Redesigning a minibinder against acetylglutamate kinase

The target, acetylglutamate kinase from Pseudomonadota: MSITRNQAHNIASVLSEGLPYIQRFYGKTIVIKYGGAVMSRMPLKNGFARDIALMKLVGMNPVIIHGGGPQIGKELRKYGLKSKFVSGFRVTNKKTMKVVKRVLGKEVNGELVGLIKKYGAKSISTTNLNKLIIKASKLKTEDEVDLGLVGRVNSVKKEEIKKIINKGLIPVIPPLGYNRLGECLNINADLVAGKVASSLKSEKLILLTDVEGIKDKNNDLLSRITLKQASKLISSGIVLDGMKPKLESCLQAINSGVKSCHIIDGRLPHAVLLEVLTDEGVGTLISSE

The starting binder, 89 residues long: MRFEIDLSAYPPANSPERKPLVQKAFSYLDELLARTKGMSIEERLEAIERELERIDESNEEEAFIARYLKALYFLLERALEFRRSSSRR

Co-folded model of the target and the binder:
Amino acid sequence: MSITRNQAHNIASVLSEGLPYIQRFYGKTIVIKYGGAVMSRMPLKNGFARDIALMKLVGMNPVIIHGGGPQIGKELRKYGLKSKFVSGFRVTNKKTMKVVKRVLGKEVNGELVGLIKKYGAKSISTTNLNKLIIKASKLKTEDEVDLGLVGRVNSVKKEEIKKIINKGLIPVIPPLGYNRLGECLNINADLVAGKVASSLKSEKLILLTDVEGIKDKNNDLLSRITLKQASKLISSGIVLDGMKPKLESCLQAINSGVKSCHIIDGRLPHAVLLEVLTDEGVGTLISSE
Amino acid sequence: MRFEIDLSAYPPANSPERKPLVQKAFSYLDELLARTKGMSIEERLEAIERELERIDESNEEEAFIARYLKALYFLLERALEFRRSSSRR
Repeated sequence: MSITRNQAHNIASVLSEGLPYIQRFYGKTIVIKYGGAVMSRMPLKNGFARDIALMKLVGMNPVIIHGGGPQIGKELRKYGLKSKFVSGFRVTNKKTMKVVKRVLGKEVNGELVGLIKKYGAKSISTTNLNKLIIKASKLKTEDEVDLGLVGRVNSVKKEEIKKIINKGLIPVIPPLGYNRLGECLNINADLVAGKVASSLKSEKLILLTDVEGIKDKNNDLLSRITLKQASKLISSGIVLDGMKPKLESCLQAINSGVKSCHIIDGRLPHAVLLEVLTDEGVGTLISSE
Repeated sequence: MRFEIDLSAYPPANSPERKPLVQKAFSYLDELLARTKGMSIEERLEAIERELERIDESNEEEAFIARYLKALYFLLERALEFRRSSSRR
């Protein structure tokens, strides 16, 4: 259990009045990055998929990007391949990329598509469409360290995503992009989610994580922060490691027209619904103002 | 009485030609929530069940109303789950 007795009571009360939020977000696109501990626990996976199906039922347009770092690591160990990390990136040679493609593009992606179908909604894997959707180039560090087939997003072809949405399907997008040479590149899922949200000008970008949200220097949860506050948290070193690319993705998205970004605890049951269907939310809201 | 939701039985709600049906369903649910104001979560669930019993889903307008009634039902069930967690020690 990761919520207080008082929080649980307040959440129950607010969920019972969810209809105005359904009305407000009808027809809106909500980009969600699915990752972290929610992917390792079947009850949380089922709850997430059921909530996504509900959002689609009521006329919202969820678009899902997923991670899979731990799943890649587990599969690489089966082949006796050790991972080298530079600045938080998995160095990805051609051998590693074959595993990355299968784990992200087929196994993790296919499981989520199957879970959404279990709850009666229709989704589509974009694994075979990402060559058209996610244009990428190899990521270069300032120190010019060769990361191999690790990429950054150059552009997202939003019209291909919109076609899927208009057919009543939920896009499920692995964090894989393609360069001009046709090479598949492994991309940080938080950055892919940010670029997809930016391209779609989505109402919300929601990033699921393993922690409650962003905390200040006194370890207190920051429920709402502005772009300026977020930039200062990064430059001052308060926001580090895996949270830094998440917050950077949020800053980039809001600057590109996304209405709000949300960093929420994926360990909390129904976290996405709570963030969409209440004013209070359960994590950190980032907005221009 | 539990209602099984099969989302594949419902066409996409956000197409332009279906917007009037969605607006009618929203108005219906607004009226239901207004006349159940102050009721417990359990009493609202029972009210929704009674509404669903009267609905003919072969009628397209009533099918859309049922769709949103079932969505509200599932939200209220989630609210009960959280309330039950708050009553544990």

The site was mostly helical. One stretch of the target displayed Ala12, Leu15, Leu19 and Ile22, with Tyr26 just beyond, while another carried Leu54, Leu57 and Val58 beside the charged Arg50. The binder covered this largely hydrophobic surface with its first and third helices and an N-terminal loop. All structures here were modeled, and the effects on binding are predictions that no experiment has tested. Each round was compared with the best design so far, called the reference.

Round 1 tried L75Q/A79L in the binder's third helix and ranked far lower than the start. Leu75 had rested against the target's Leu54 and Leu277, and Ala79 against its Ala12. The variant could not be placed reliably on the target. A polar amide among leucines and extra bulk in a close fit are both plausible causes, but the pair did not separate them.

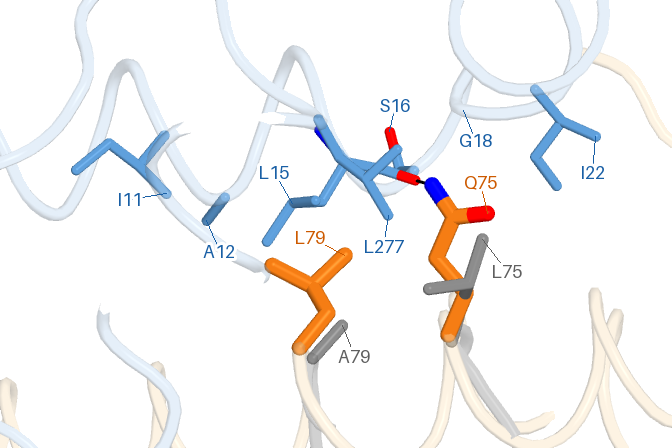
L75Q/A79L near the target's Ala12, Leu15 and Leu277, with old side chains in gray, new ones in orange and target residues in blue. In every panel, a dashed line is a polar contact in that particular model; a bond that most other predictions lack is treated as absent in the text.

In round 2, the loop swap Y10L was predicted to impair binding. The binder's Tyr10 had leaned on the target's Leu57, and leucine did too. A broad ring may cover that residue better, though the contacts alone did not explain the loss.

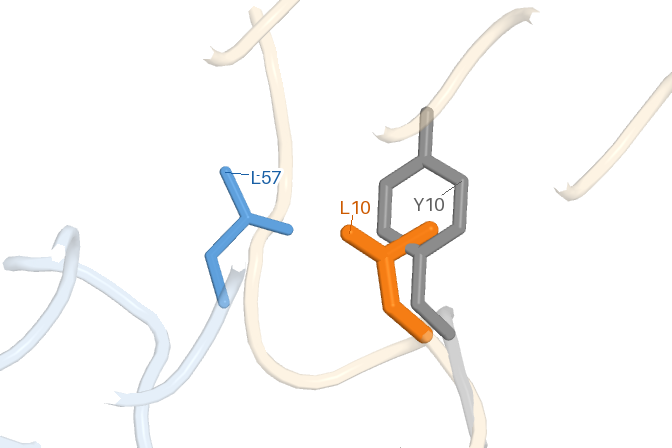
Y10L beside the target's Leu57.

Round 3 combined A13S/Y68F/L76V, and predicted affinity was much lower. In the reference, the backbone of Ala13 hydrogen-bonded to the target's Tyr26, and Leu76 touched its Ser16. The binder's Tyr68 both lay against the target's Val58 and hydrogen-bonded to its backbone. Phenylalanine lacks the hydroxyl for such a bond, but with three swaps and no dependable model of the complex, the cause stayed open.

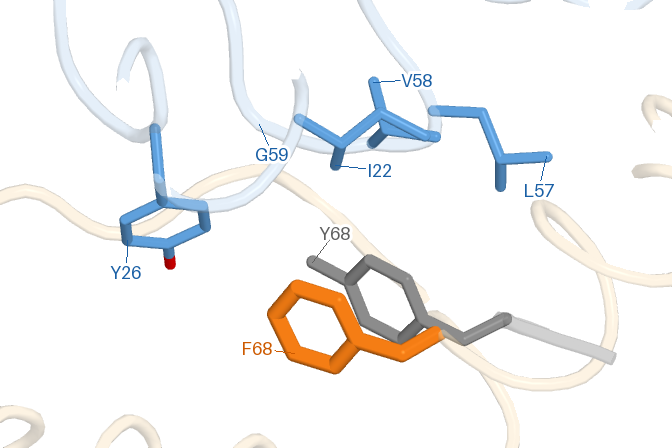
Y68F near the target's Ile22, Tyr26 and Val58.

F26Y, in round 4, made the design far less likely to bind, by the model. The binder's Phe26, on the first helix, had nestled among the target's Ile22, Gln23 and Tyr26. Adding one hydroxyl left no convincing bound arrangement, which suggests that this niche had no room or hydrogen-bonding partner for a polar tip.

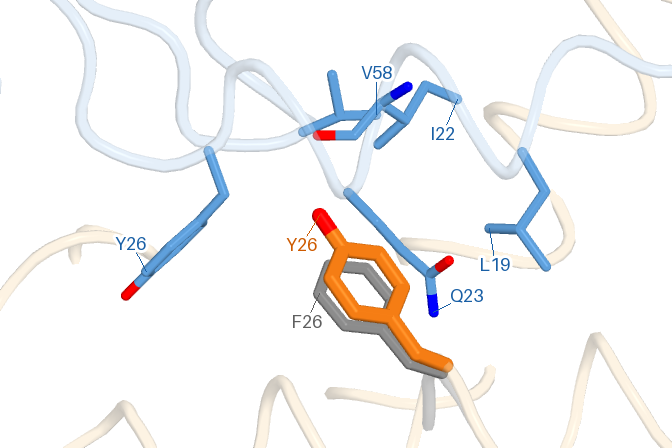
The binder swap F26Y among the target's Ile22, Gln23 and Tyr26.

Round 5 made the swap F82V, which ranked higher and became the reference. Near the end of the third helix, Phe82 had spread across the target's Ile3, Ile11, Ala12, Leu15, Pro269 and His270, whereas valine sat compactly against Ala8 and Ile11. Elsewhere, the binder's Phe74 reached the target's Leu57, Arg78 hydrogen-bonded to the backbone of the target's Arg50, and Glu81 formed a salt bridge with that same arginine. The binder's Ser86 lost its packing against the target's Arg5. The smaller side chain may have let the helix settle better overall.

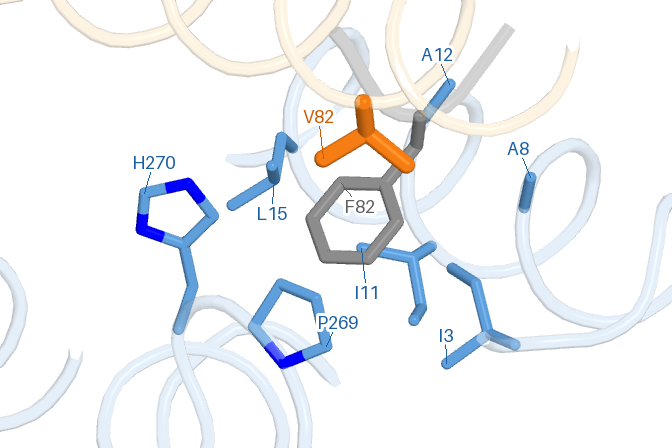
F82V with the target's Ala8, Ile11, Pro269 and His270.

Round 6, A13S/A71E, was computed to be strongly unfavorable. The binder's Ala71 had lain just at the edge of contact with the target's Leu54, Leu57 and Val58, so glutamate probably pushed a charge into a greasy space. The variant gave no trustworthy complex, however, and serine might also have disturbed the backbone bond from Ala13 to the target's Tyr26.

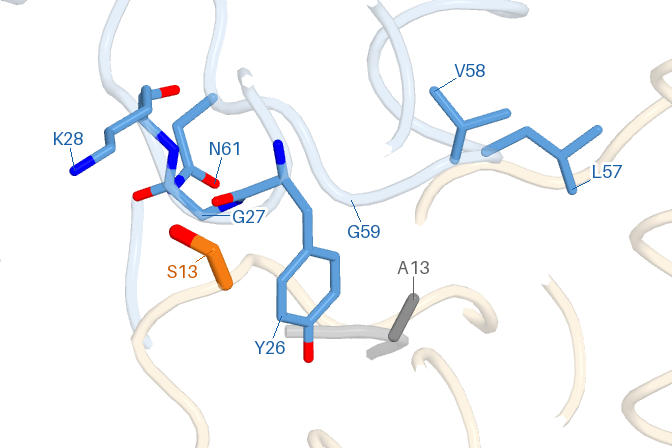
A13S, with the variant laid onto the earlier design's pose, near the target's Tyr26, Gly27 and Gly59.

Predicted affinity was lower with S8A/F74I in round 7. The binder's Ser8 had only grazed the target's Lys122, and alanine found no lasting partner. Phe74 had spanned the target's Leu54 and Leu57, but isoleucine reached only Leu54, and the binder's Ile5 came away from the target's Ala53 and Gly120. Thinner hydrophobic coverage could account for the drop, although neither swap was tested alone.

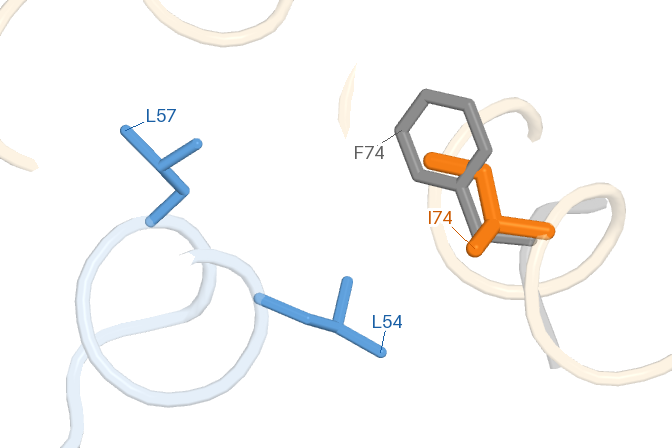
F74I beside the target's Leu54 and Leu57.

Round 8 introduced K19R/R78W/R83K and ranked much lower. The binder's Arg78 had been in a mixed setting: close to the like charge of the target's Arg50, yet bonded to its backbone, salt-bridged to Asp51 and resting on Leu54 and His270. Tryptophan gave up the polar links and lay against the target's Leu15, His270, Leu273 and Leu274. The new Arg19 met the target's Tyr26, while Lys83 stayed peripheral. Some packing appeared elsewhere, but the binder's Ile5 and Phe74 lost contacts, perhaps because the bulky ring shifted the fit.

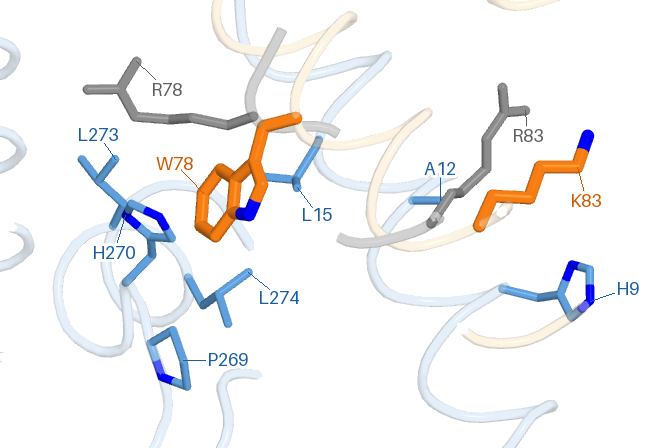
R78W/R83K near the target's His9, Leu15, His270 and Leu273.

In round 9, Y68I was predicted to impair binding severely. Isoleucine is short and branched, with neither the ring nor the hydroxyl that Tyr68 had offered the target's Val58. The model found no reliable way to seat this variant, pointing to the tyrosine as an anchor.

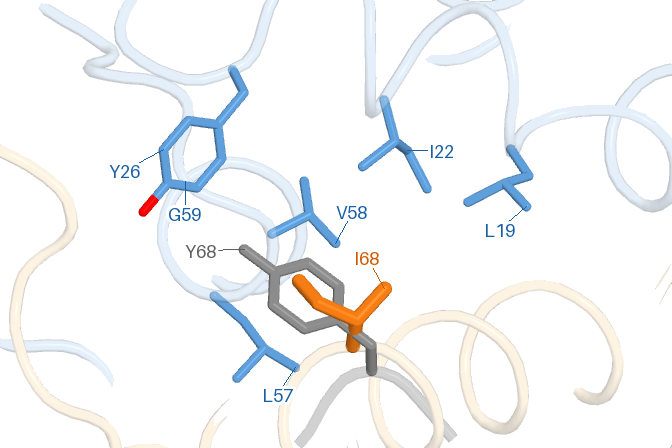
Y68I facing the target's Ile22, Leu57 and Val58.

R78Q/S86E left predicted affinity about level in round 10, so the reference stood. Gln78 hydrogen-bonded to the target's Arg50 and His270, removing the charge repulsion but also the salt bridge to its Asp51. Glu86 formed a salt bridge with the target's Arg5, which serine had hardly reached. The gains and losses may simply have canceled.

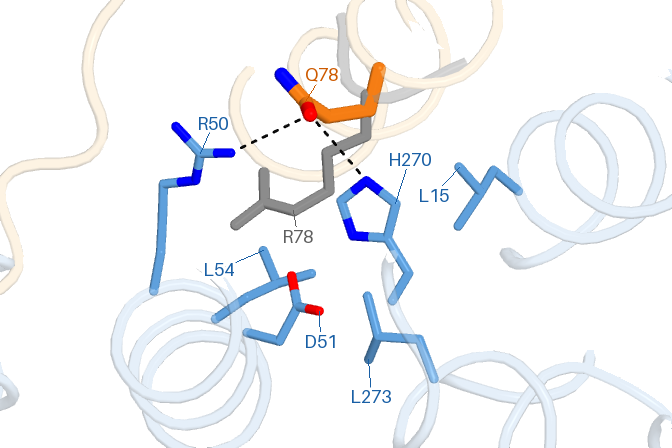
R78Q among the target's Arg50, Asp51 and His270.

Round 11 tested Y68M, which ranked far lower. Methionine still touched the target's Val58 but could not make the hydrogen bond to its backbone, and new contacts elsewhere, including one from the binder's Arg67 to the backbone of the target's Lys56, did not compensate. Every replacement tried for Tyr68 lacked the hydroxyl, so hydrophobic contact alone seemed insufficient here.

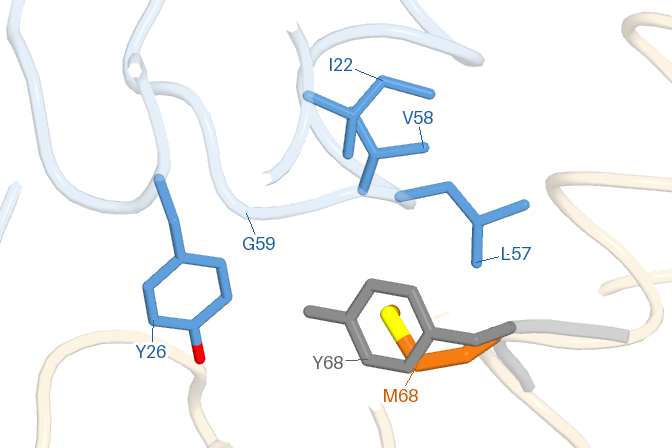
Y68M next to the target's Val58 and Gly59.

With F74I/R78M/R89Q, round 12 was computed to be favorable, and all three swaps were carried forward. Met78 lay against the target's Arg50, Leu54 and His270, offering a long, flexible chain without a positive charge. Ile74 again kept the target's Leu54 and lost Leu57, while Gln89 brushed its Ser2 and Ile3, where arginine had held no stable contact. Since F74I had been part of a losing pair, methionine is a tempting explanation, but no variant isolated it.

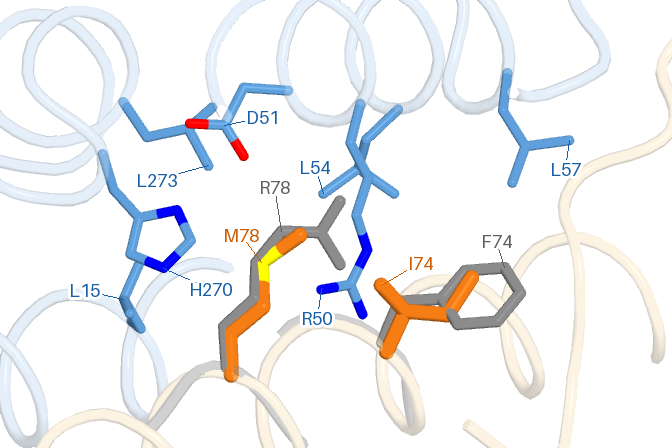
R78M and F74I with the target's Arg50, Leu54, Leu57 and His270.

Round 13 changed the N-terminal loop with D6N/P12N. The pair was predicted to improve binding and joined the reference. Pro12 had lacked a consistent partner, whereas Asn12 hydrogen-bonded to the backbone of the target's Asn166. The binder's residue 6 only skimmed the target's Gly120 in either form. The new bond, a freer loop or the removal of a negative charge may have helped, even as the binder's Asn14 slipped off the target's Tyr26 and Glu81 lost its salt bridge.

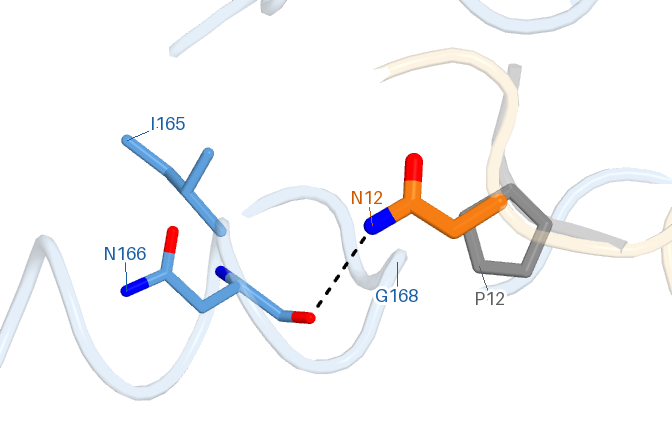
P12N near the target's Ile165, Asn166 and Gly168.

A13P ranked about the same in round 14 and was not kept. The hydrogen bond to the target's Tyr26 came from the binder's backbone and survived the change to proline, which may be why the swap mattered little.

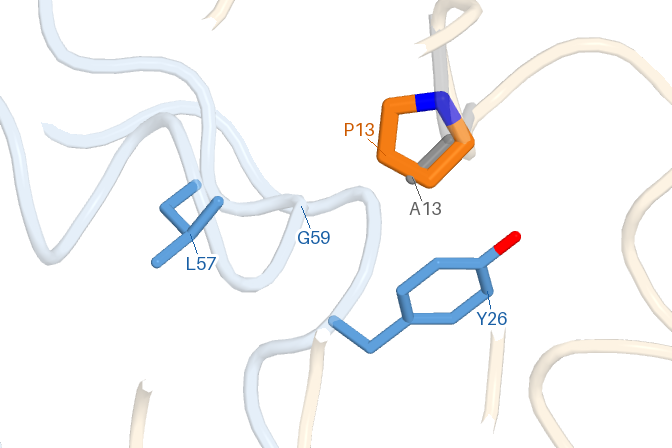
A13P beside the target's Tyr26, Leu57 and Gly59.

Round 15, L7V/D30A/R83V, was about as likely to bind as the reference, by the model, and was set aside. Val7 preserved leucine's contacts with the target's Lys56, Leu57 and Ala121, along with the backbone bond to Gly120. Ala30 gave up aspartate's hydrogen bond to the target's Gln23, while Val83 picked up contact with its His9. Added packing may have offset the missing bond, or that bond was worth little.

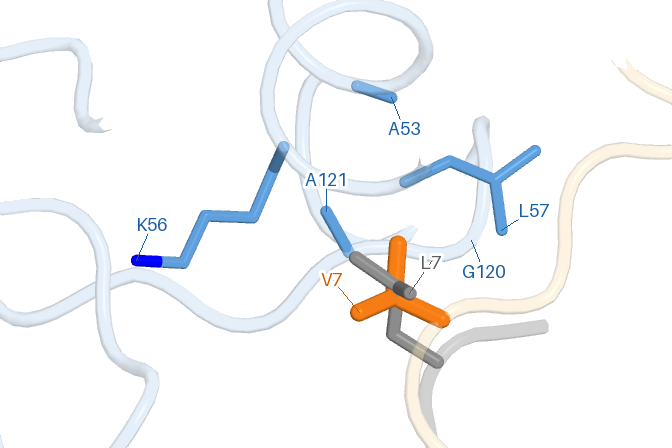
L7V among the target's Lys56, Leu57, Gly120 and Ala121.

In round 16, R2K/D30A made no appreciable difference to predicted affinity, and the reference stayed. The binder's residue 2 had no regular contact before or after. The bond to the target's Gln23 vanished again, as did the one from Asn12 to its Asn166, while the binder's Phe26 gained contact with the target's Leu19. Neither bond appeared essential, possibly because water could satisfy those groups instead.

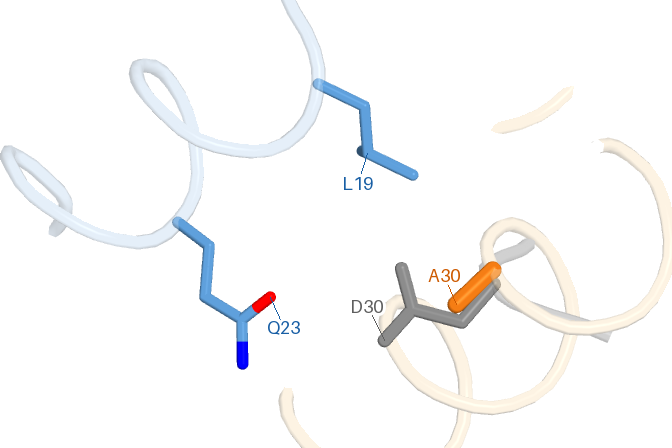
D30A near the target's Leu19 and Gln23.

Round 17 tried R83V alone, which ranked level with the reference and was not adopted. Arginine had scarcely reached the target's Ala12, and valine was similarly distant from its Ala8 and Ala12, consistent with a position on the rim.

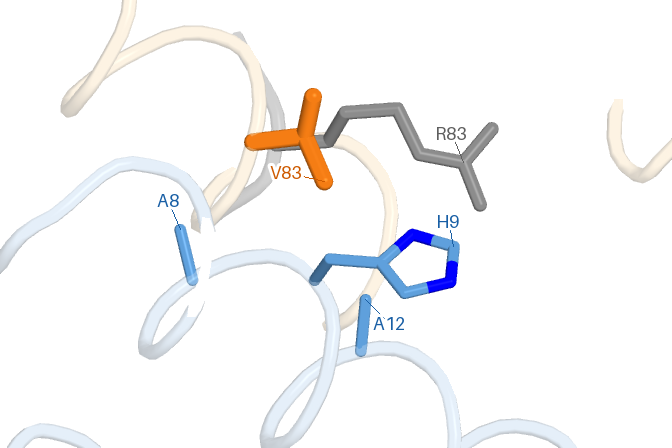
R83V beside the target's Ala8, His9 and Ala12.

The best design was therefore the one from round 13, carrying D6N/P12N/F74I/R78M/F82V/R89Q. It ranked far higher than the start, and its interface was modeled with confidence.

Its sequence: MRFEINLSAYPNANSPERKPLVQKAFSYLDELLARTKGMSIEERLEAIERELERIDESNEEEAFIARYLKALYILLEMALEVRRSSSRQ

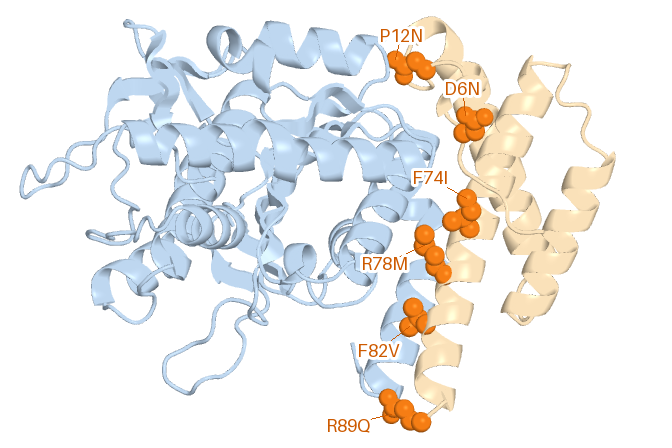
The final complex, with the target in pale blue, the binder in pale orange and side chains that differ from the start as orange spheres.

Against this target, the predictions favor a binder with two aromatic anchors: Phe26 in the niche formed by the target's Ile22, Gln23 and Tyr26, and Tyr68 bonded to the backbone of its Val58. They also favor a loop that keeps Tyr10 on the target's Leu57 and retains backbone bonds to its Gly120 and Tyr26, with asparagines at binder positions 6 and 12 preferred as a pair. Binder positions 30 and 83 seem tolerant.

Along the binder's third helix, the favored face is nonpolar and modest in size, with alanine at 71 and 79, leucine at 75, methionine at 78 and valine at 82, though only that valine was tested alone. The predictions argue against adding a hydroxyl at binder position 26 or replacing the tyrosine at 68. More tentatively, they advise avoiding bulky rings at 78 and polar or charged side chains facing the target's hydrophobic patch around Leu54.